Substitutions in a minibinder against an archaeal metallo-beta-lactamase domain protein

The target is a metallo-beta-lactamase domain-containing protein from Archaea: MSADVLERVAERVYRIRERFVNLYVIDVGRIVLVDTGTKGAEPLVREALKELGKELADIRLVLLTHHHLDHVGTAGVWKREAKSTVLVHDDDADVVAGRERRKGKGIGLRAKTLIAFAGVFAWSMRVPPLEPDRRLTGHETIDLLGLPAVVIHVPGHTIGSCAFHLPTEGVLFAGDAVNGRQGSPVPPWFVEDPGAAIASFERLVAMRPRVLCPGHGDPVRNPPA

The starting design was an 85-residue minibinder: NFEKFIDKFVAFLAKFLKKLSEAKNKEEIRELFSELRKKIKEFKEEFKKLDAFSPEADMVKYILAMANDSELVDEPEKDFLELFD

Folding the sequences together gives this model.
Amino acid sequence: MSADVLERVAERVYRIRERFVNLYVIDVGRIVLVDTGTKGAEPLVREALKELGKELADIRLVLLTHHHLDHVGTAGVWKREAKSTVLVHDDDADVVAGRERRKGKGIGLRAKTLIAFAGVFAWSMRVPPLEPDRRLTGHETIDLLGLPAVVIHVPGHTIGSCAFHLPTEGVLFAGDAVNGRQGSPVPPWFVEDPGAAIASFERLVAMRPRVLCPGHGDPVRNPPA
Amino acid sequence: NFEKFIDKFVAFLAKFLKKLSEAKNKEEIRELFSELRKKIKEFKEEFKKLDAFSPEADMVKYILAMANDSELVDEPEKDFLELFD
């Protein structure tokens, strides 16, 4: 394990790579997390706090892009231990809270077997349900402790998927509405609504943020026009 | 090519899932996961050579990364072993 878990992607914005998933840290004096990895991400987040000279109580906000287990894995830890406020879109909130179960669809003819195999891990990756503190509706601006973020509802990968845009930094956290492949944007391979997923993907890519931060793969950079 | 690769990979995974559902004791579970670990390493090396670019290739990359992580694979093996306690 590297002693340096943080990769700076923009002013005050850091990536933590937890195995195959990304989570992000926004340092606004206090800490905002964008996604939380699998349940195995806890030691990485604790190390990130240490590298930034922050305490556990500095984790004030947790922004969840969607309900999947590889993104919500430590949200309950921070809500419980750091008293963090957890935010997620209304359309995914009941899944996060354990009141709803939902199934996605794979893209391609072989997807049924691939998804069934991934399901072998889903039981082991599950975490206790958690009640979100705020249910987002999309198309709104939220206050990240003095830093404005625009919430963009980007349904498709999940019905309640959200992107978070930091206009000041030119950073877009896309969750799994956009994946990174060697610095290029690609659409999600697993979706709840295929038509919406393509539309959401195209909309986010068309924004040409300075840095697009995907849930999986490397950040996508766009040079200034 | 990737099409031949993914047919083999999916066929192996389908066979693994069938055998897992039919397993009758802890020894069968351990053997299945031992074979999975070995085959997944082989598939990952073969996949790296293909430089494939598609939604299916992205899905394969994700699954191979997950299944090649010994800590992640140990958890479902433990869960299935506990069915026979």

The site centered on a hydrophobic helical stretch of the target, including Leu114, Phe117 and Phe121, with Phe20 and Trp189 nearby. Around it, the target's Arg19, Arg110 and Arg181 formed salt bridges with acidic binder residues. All structures and binding effects described here were inferred by computation, not observed in experiments. Each design was compared with its parent, the best design up to that point.

1. Changing leucine 17 to aspartate and isoleucine 63 to methionine made the design far less likely to bind, by the model. In the parent, Leu17 rested against the target's Ala116 and Phe117, and Ile63 against Leu114 and Phe117. The variant could not be placed on the target with confidence. A charge against this hydrophobic patch is a plausible cause, though the methionine may have contributed.

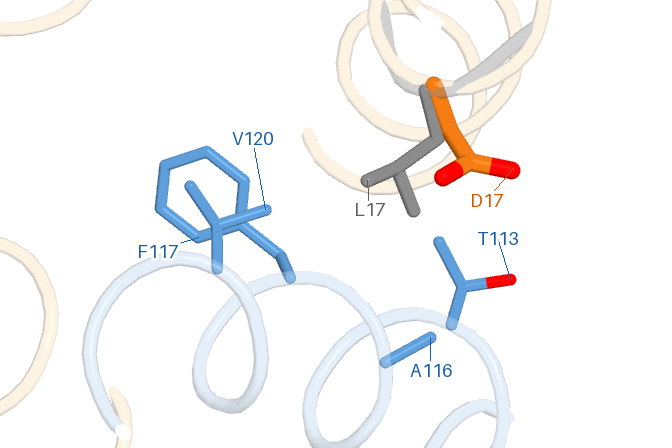
Leucine 17 to aspartate, overlaid on the parent's pose near Ala116 and Phe117, with the old side chain gray, the new one orange and target residues blue. Dashes in these pictures mark polar contacts in a single prediction; the text follows the consensus of the predictions, so the two can differ.

2. With isoleucine 63 to phenylalanine alone, the modelled interaction got weaker. The ring in the binder's third helix kept the target's Leu114 and reached Ala118 and Trp189, but lost Phe117. The binder's Met59 and Met66 also lost contact with the target's Ala111 and Ala118, respectively, suggesting that the extra bulk disturbed its neighbors.

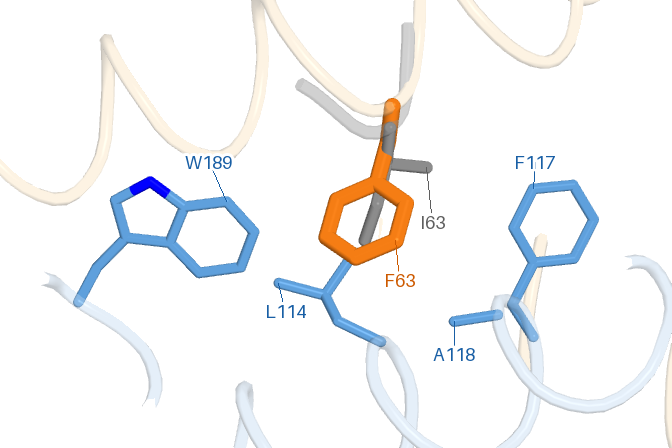
Isoleucine 63 to phenylalanine, with the target's Leu114, Phe117, Ala118 and Trp189.

3. Substituting leucine 13 to methionine, in the first helix, left the modelled interaction about the same. The flexible methionine kept the target's Phe117 and added Leu114, while the binder's Ala67 lost Phe117. One hydrophobic side chain apparently served as well as the other, and the parent stayed.

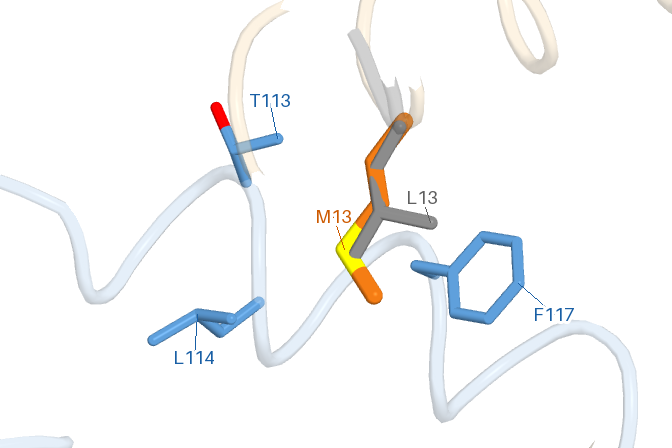
Leucine 13 to methionine, with the target's Thr113, Leu114 and Phe117.

4. Leucine 13 to alanine, together with tyrosine 62 to arginine, gave a design more likely to bind, by the model. Ala13 still touched the target's Phe117, which the binder's Phe9 and Ile40 now reached too, perhaps because the smaller side chain made room. Arg62 kept the tyrosine's contacts with the target's Phe20, Trp189 and His216 and added a hydrogen bond to His216. Arginine can pack with its long stem while bonding through its tip. Neither substitution was tested alone, and both passed into the new parent.

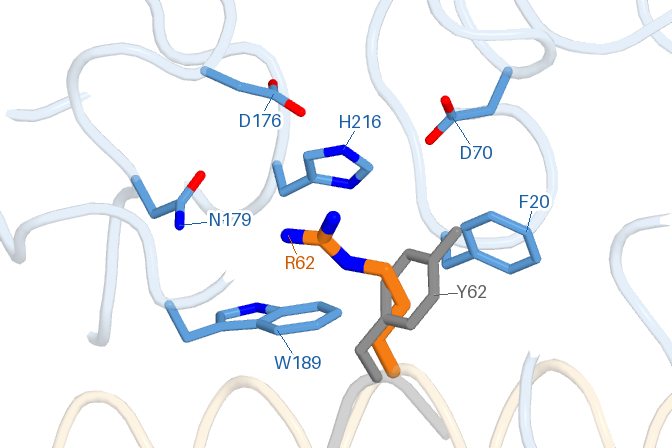
Tyrosine 62 to arginine, with the target's Phe20, Asp176, Trp189 and His216.

5. When glutamate 56 to tyrosine was paired with alanine 67 to leucine, the modelled interaction got weaker. Tyr56 lay against the target's Arg110 and Ala111, but could not reproduce the glutamate's salt bridge to Arg110. Leu67 kept the target's Phe121 and added Phe117, while the binder's Phe9 and Ile40 lost Phe117. Either the missing charge or crowding around that ring could have been responsible.

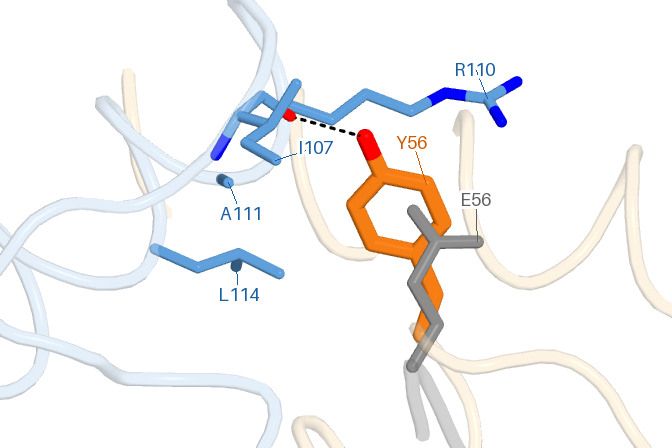
Glutamate 56 to tyrosine, with the target's Arg110, Ala111 and Leu114.

6. The design carrying proline 55 to phenylalanine and valine 73 to threonine was much less likely to bind, by the model. Phe55 packed against the target's Trp189, which the proline had only grazed, and Thr73 kept the valine's contact with Phe121. These contacts do not explain so large a drop. A bulky ring at the start of the third helix, or a hydroxyl beside the target's Phe121, may have fitted poorly.

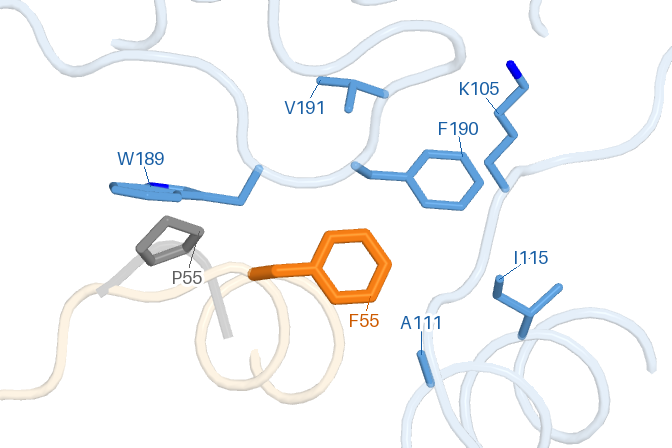
Proline 55 to phenylalanine, with the parent overlaid on the new pose near the target's Ile115, Trp189 and Phe190.

7. Aspartate 79 to asparagine, in the fourth helix, made the modelled interaction stronger. The aspartate had hardly reached the target's Trp123, whereas the asparagine packed against it, perhaps because a neutral amide sits more easily beside an aromatic ring. Farther away, the binder's Asp51 gained a salt bridge to the target's Arg181, and its Phe53 met Ser184 and Val186. This design became the parent.

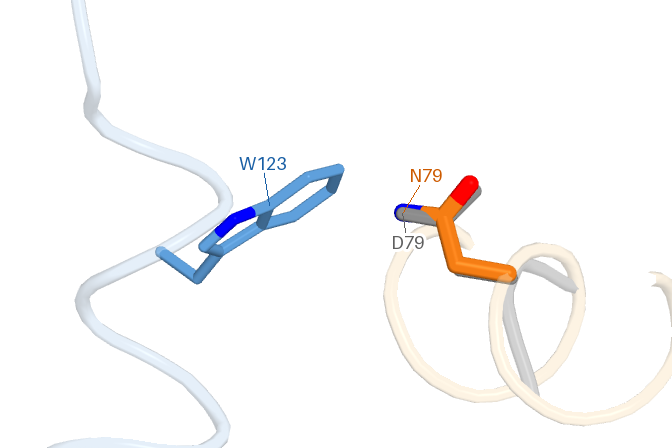
Aspartate 79 to asparagine, with the target's Trp123.

8. After proline 55 to aspartate, the design was about as likely to bind, by the model. In the current parent, the proline touched the target's Val186, Pro187 and Trp189. The aspartate kept only Trp189 but formed a salt bridge to Arg181, while the binder's Asp51 lost its own. One bridge seemed simply to replace another, and the proline was retained.

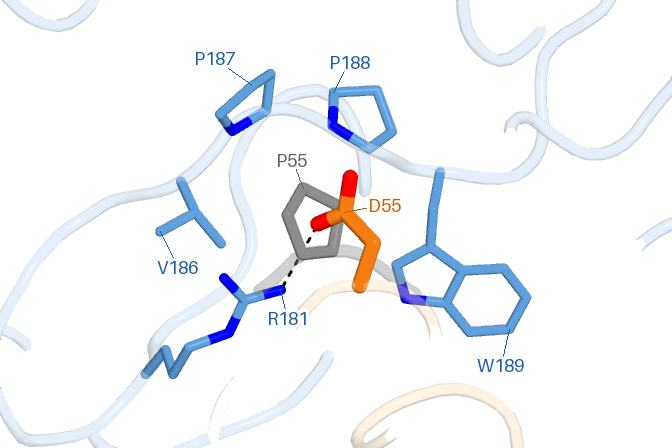
Proline 55 to aspartate, with the target's Arg181, Val186, Pro187 and Trp189.

9. Phenylalanine 5 to tryptophan, combined with proline 55 to aspartate, left the modelled interaction essentially unchanged. Neither ring at position 5 made a lasting contact with the target, and Asp55 again took over Arg181 from the binder's Asp51. Neither substitution was kept.

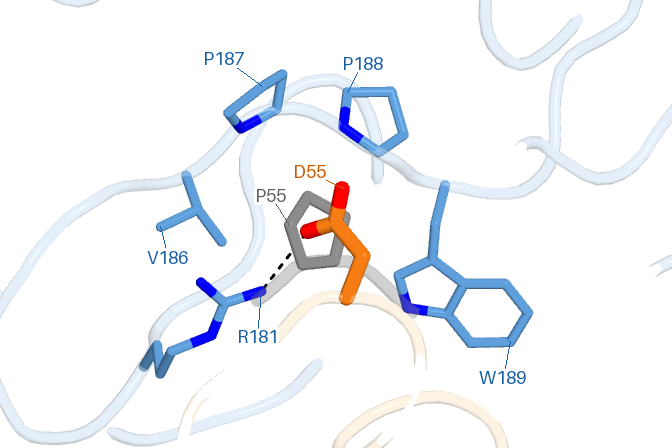
Proline 55 to aspartate in this double variant, with the target's Arg181, Val186 and Trp189.

10. With lysine 18 to arginine and glutamate 45 to alanine, the design was no more or less likely to bind, by the model. These positions, in the first and second helices, had no consistent contact with the target before or after. The parent stood.

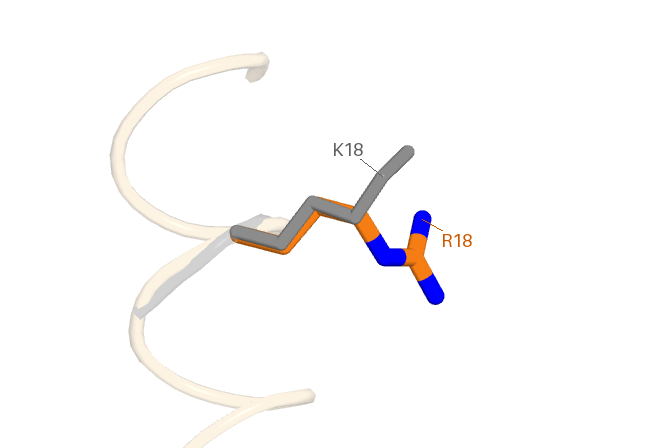
Lysine 18 to arginine, with no target residue close enough to draw.

11. The modelled interaction also held steady with leucine 83 to lysine. Neither side chain engaged the target from this spot near the binder's C-terminus, which probably explains why the added charge mattered so little. It was not carried forward.

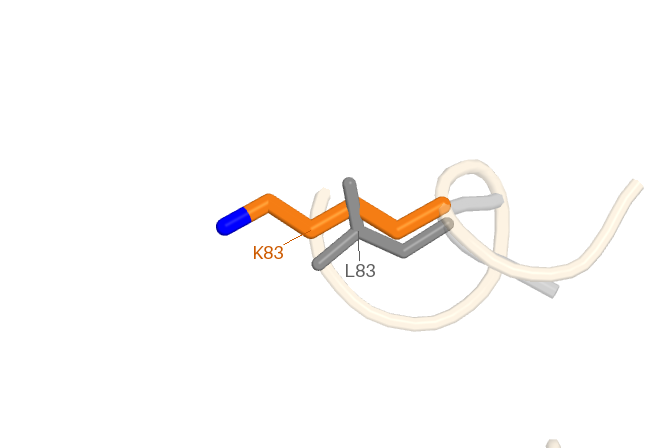
Leucine 83 to lysine, with no target residue near enough to appear.

12. Methionine 59 to leucine and methionine 66 to isoleucine together made the modelled interaction much weaker. Leu59 kept the target's Trp189 and added Leu114. Ile66 kept the target's Phe20 and Phe121 but fell short of Ala122, and the binder's Phe9 and Ala67 lost Phe117. Branched side chains may follow this surface less well than long, flexible methionines, although the two effects were not separated.

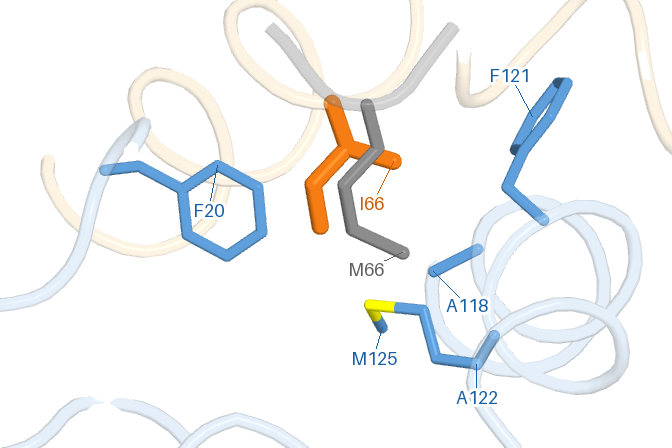
Methionine 66 to isoleucine, with the target's Phe20, Phe121 and Ala122.

13. A design with phenylalanine 9 to tryptophan and alanine 52 to serine was far less likely to bind, by the model. Trp9 touched the target's Leu114 and Phe117 as before, but the binder's Ile40 lost Phe117. In the loop, Ser52 lacked the alanine's backbone hydrogen bond to the target's Arg181, and the binder's Asp51 lost its salt bridge. Design 8 had shed both bonds harmlessly while gaining others to Arg181, so the cause here might have been their loss without replacement, or the larger ring.

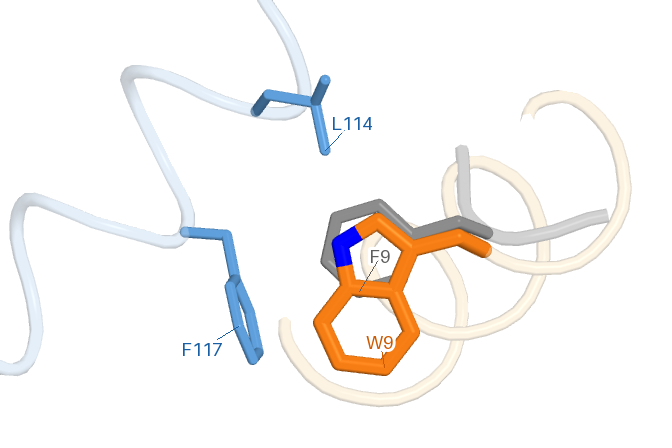
Phenylalanine 9 to tryptophan, with the target's Leu114 and Phe117.

14. Aspartate 51 to asparagine produced no clear change in the modelled interaction. This loop residue gave up a salt bridge to the target's Arg181 and a hydrogen bond to Gln182. The loop appeared to compensate, as the binder's Ser54 replaced Ala52 in making a backbone hydrogen bond to Arg181. The parent kept its place.

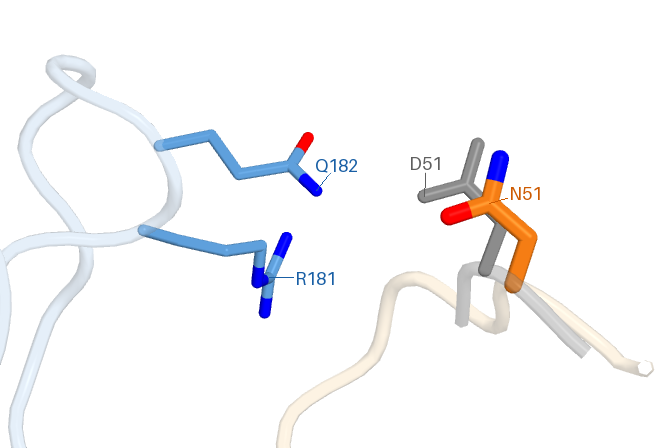
Aspartate 51 to asparagine, with the target's Arg181 and Gln182.

15. With glutamate 56 to leucine, the modelled interaction got far weaker. The glutamate had paired with the target's Arg110 and packed against Trp189, and the variant had no reliable bound position. Both this design and design 5 put an uncharged residue here, which suggests that the salt bridge mattered.

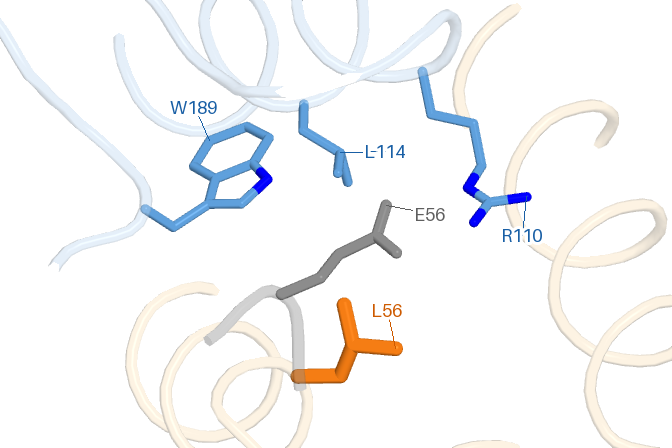
Glutamate 56 to leucine, overlaid on the parent's pose near the target's Arg110, Leu114 and Trp189.

Design 7 was the best overall, carrying leucine 13 to alanine, tyrosine 62 to arginine and aspartate 79 to asparagine. It was more likely to bind than the starting design, by the model, and its interface was predicted with confidence.

Its sequence was: NFEKFIDKFVAFAAKFLKKLSEAKNKEEIRELFSELRKKIKEFKEEFKKLDAFSPEADMVKRILAMANDSELVDEPEKNFLELFD

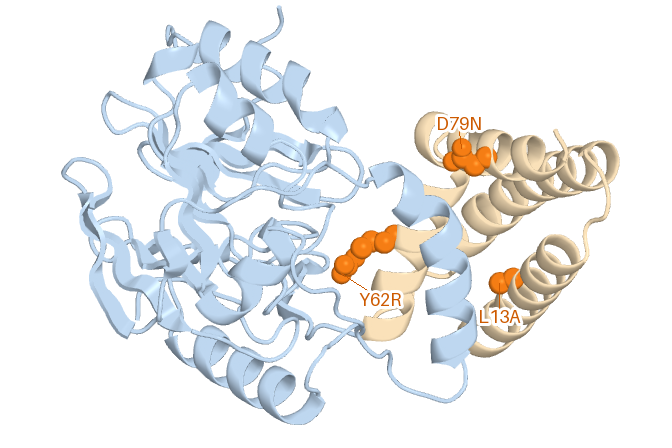
The final complex, with the target pale blue, the binder pale orange and the side chains that differ from the start as orange spheres.

The predictions favor a binder that surrounds the target's Leu114, Phe117 and Phe121 with closely fitted hydrophobic side chains, here Phe9, Leu17, Ile63, Met66, Ala67 and Val73, with Met59 against the target's Trp189. They favor avoiding a large ring at 63. Extra bulk at 9, 55 or 67, polarity at 17 or 73, and branching at 59 or 66 are also suspect, though each was tested only alongside another substitution.

At the edges, the predictions favor glutamate at 56 facing the target's Arg110, and neutral asparagine at 79 against Trp123. They also favor alanine at 13 paired with arginine at 62, which in the final model bonded to the target's His216 and Asp176. The loop facing the target's Arg181 can apparently trade one polar contact for another, while binder positions 5, 18, 45 and 83 made little predicted difference.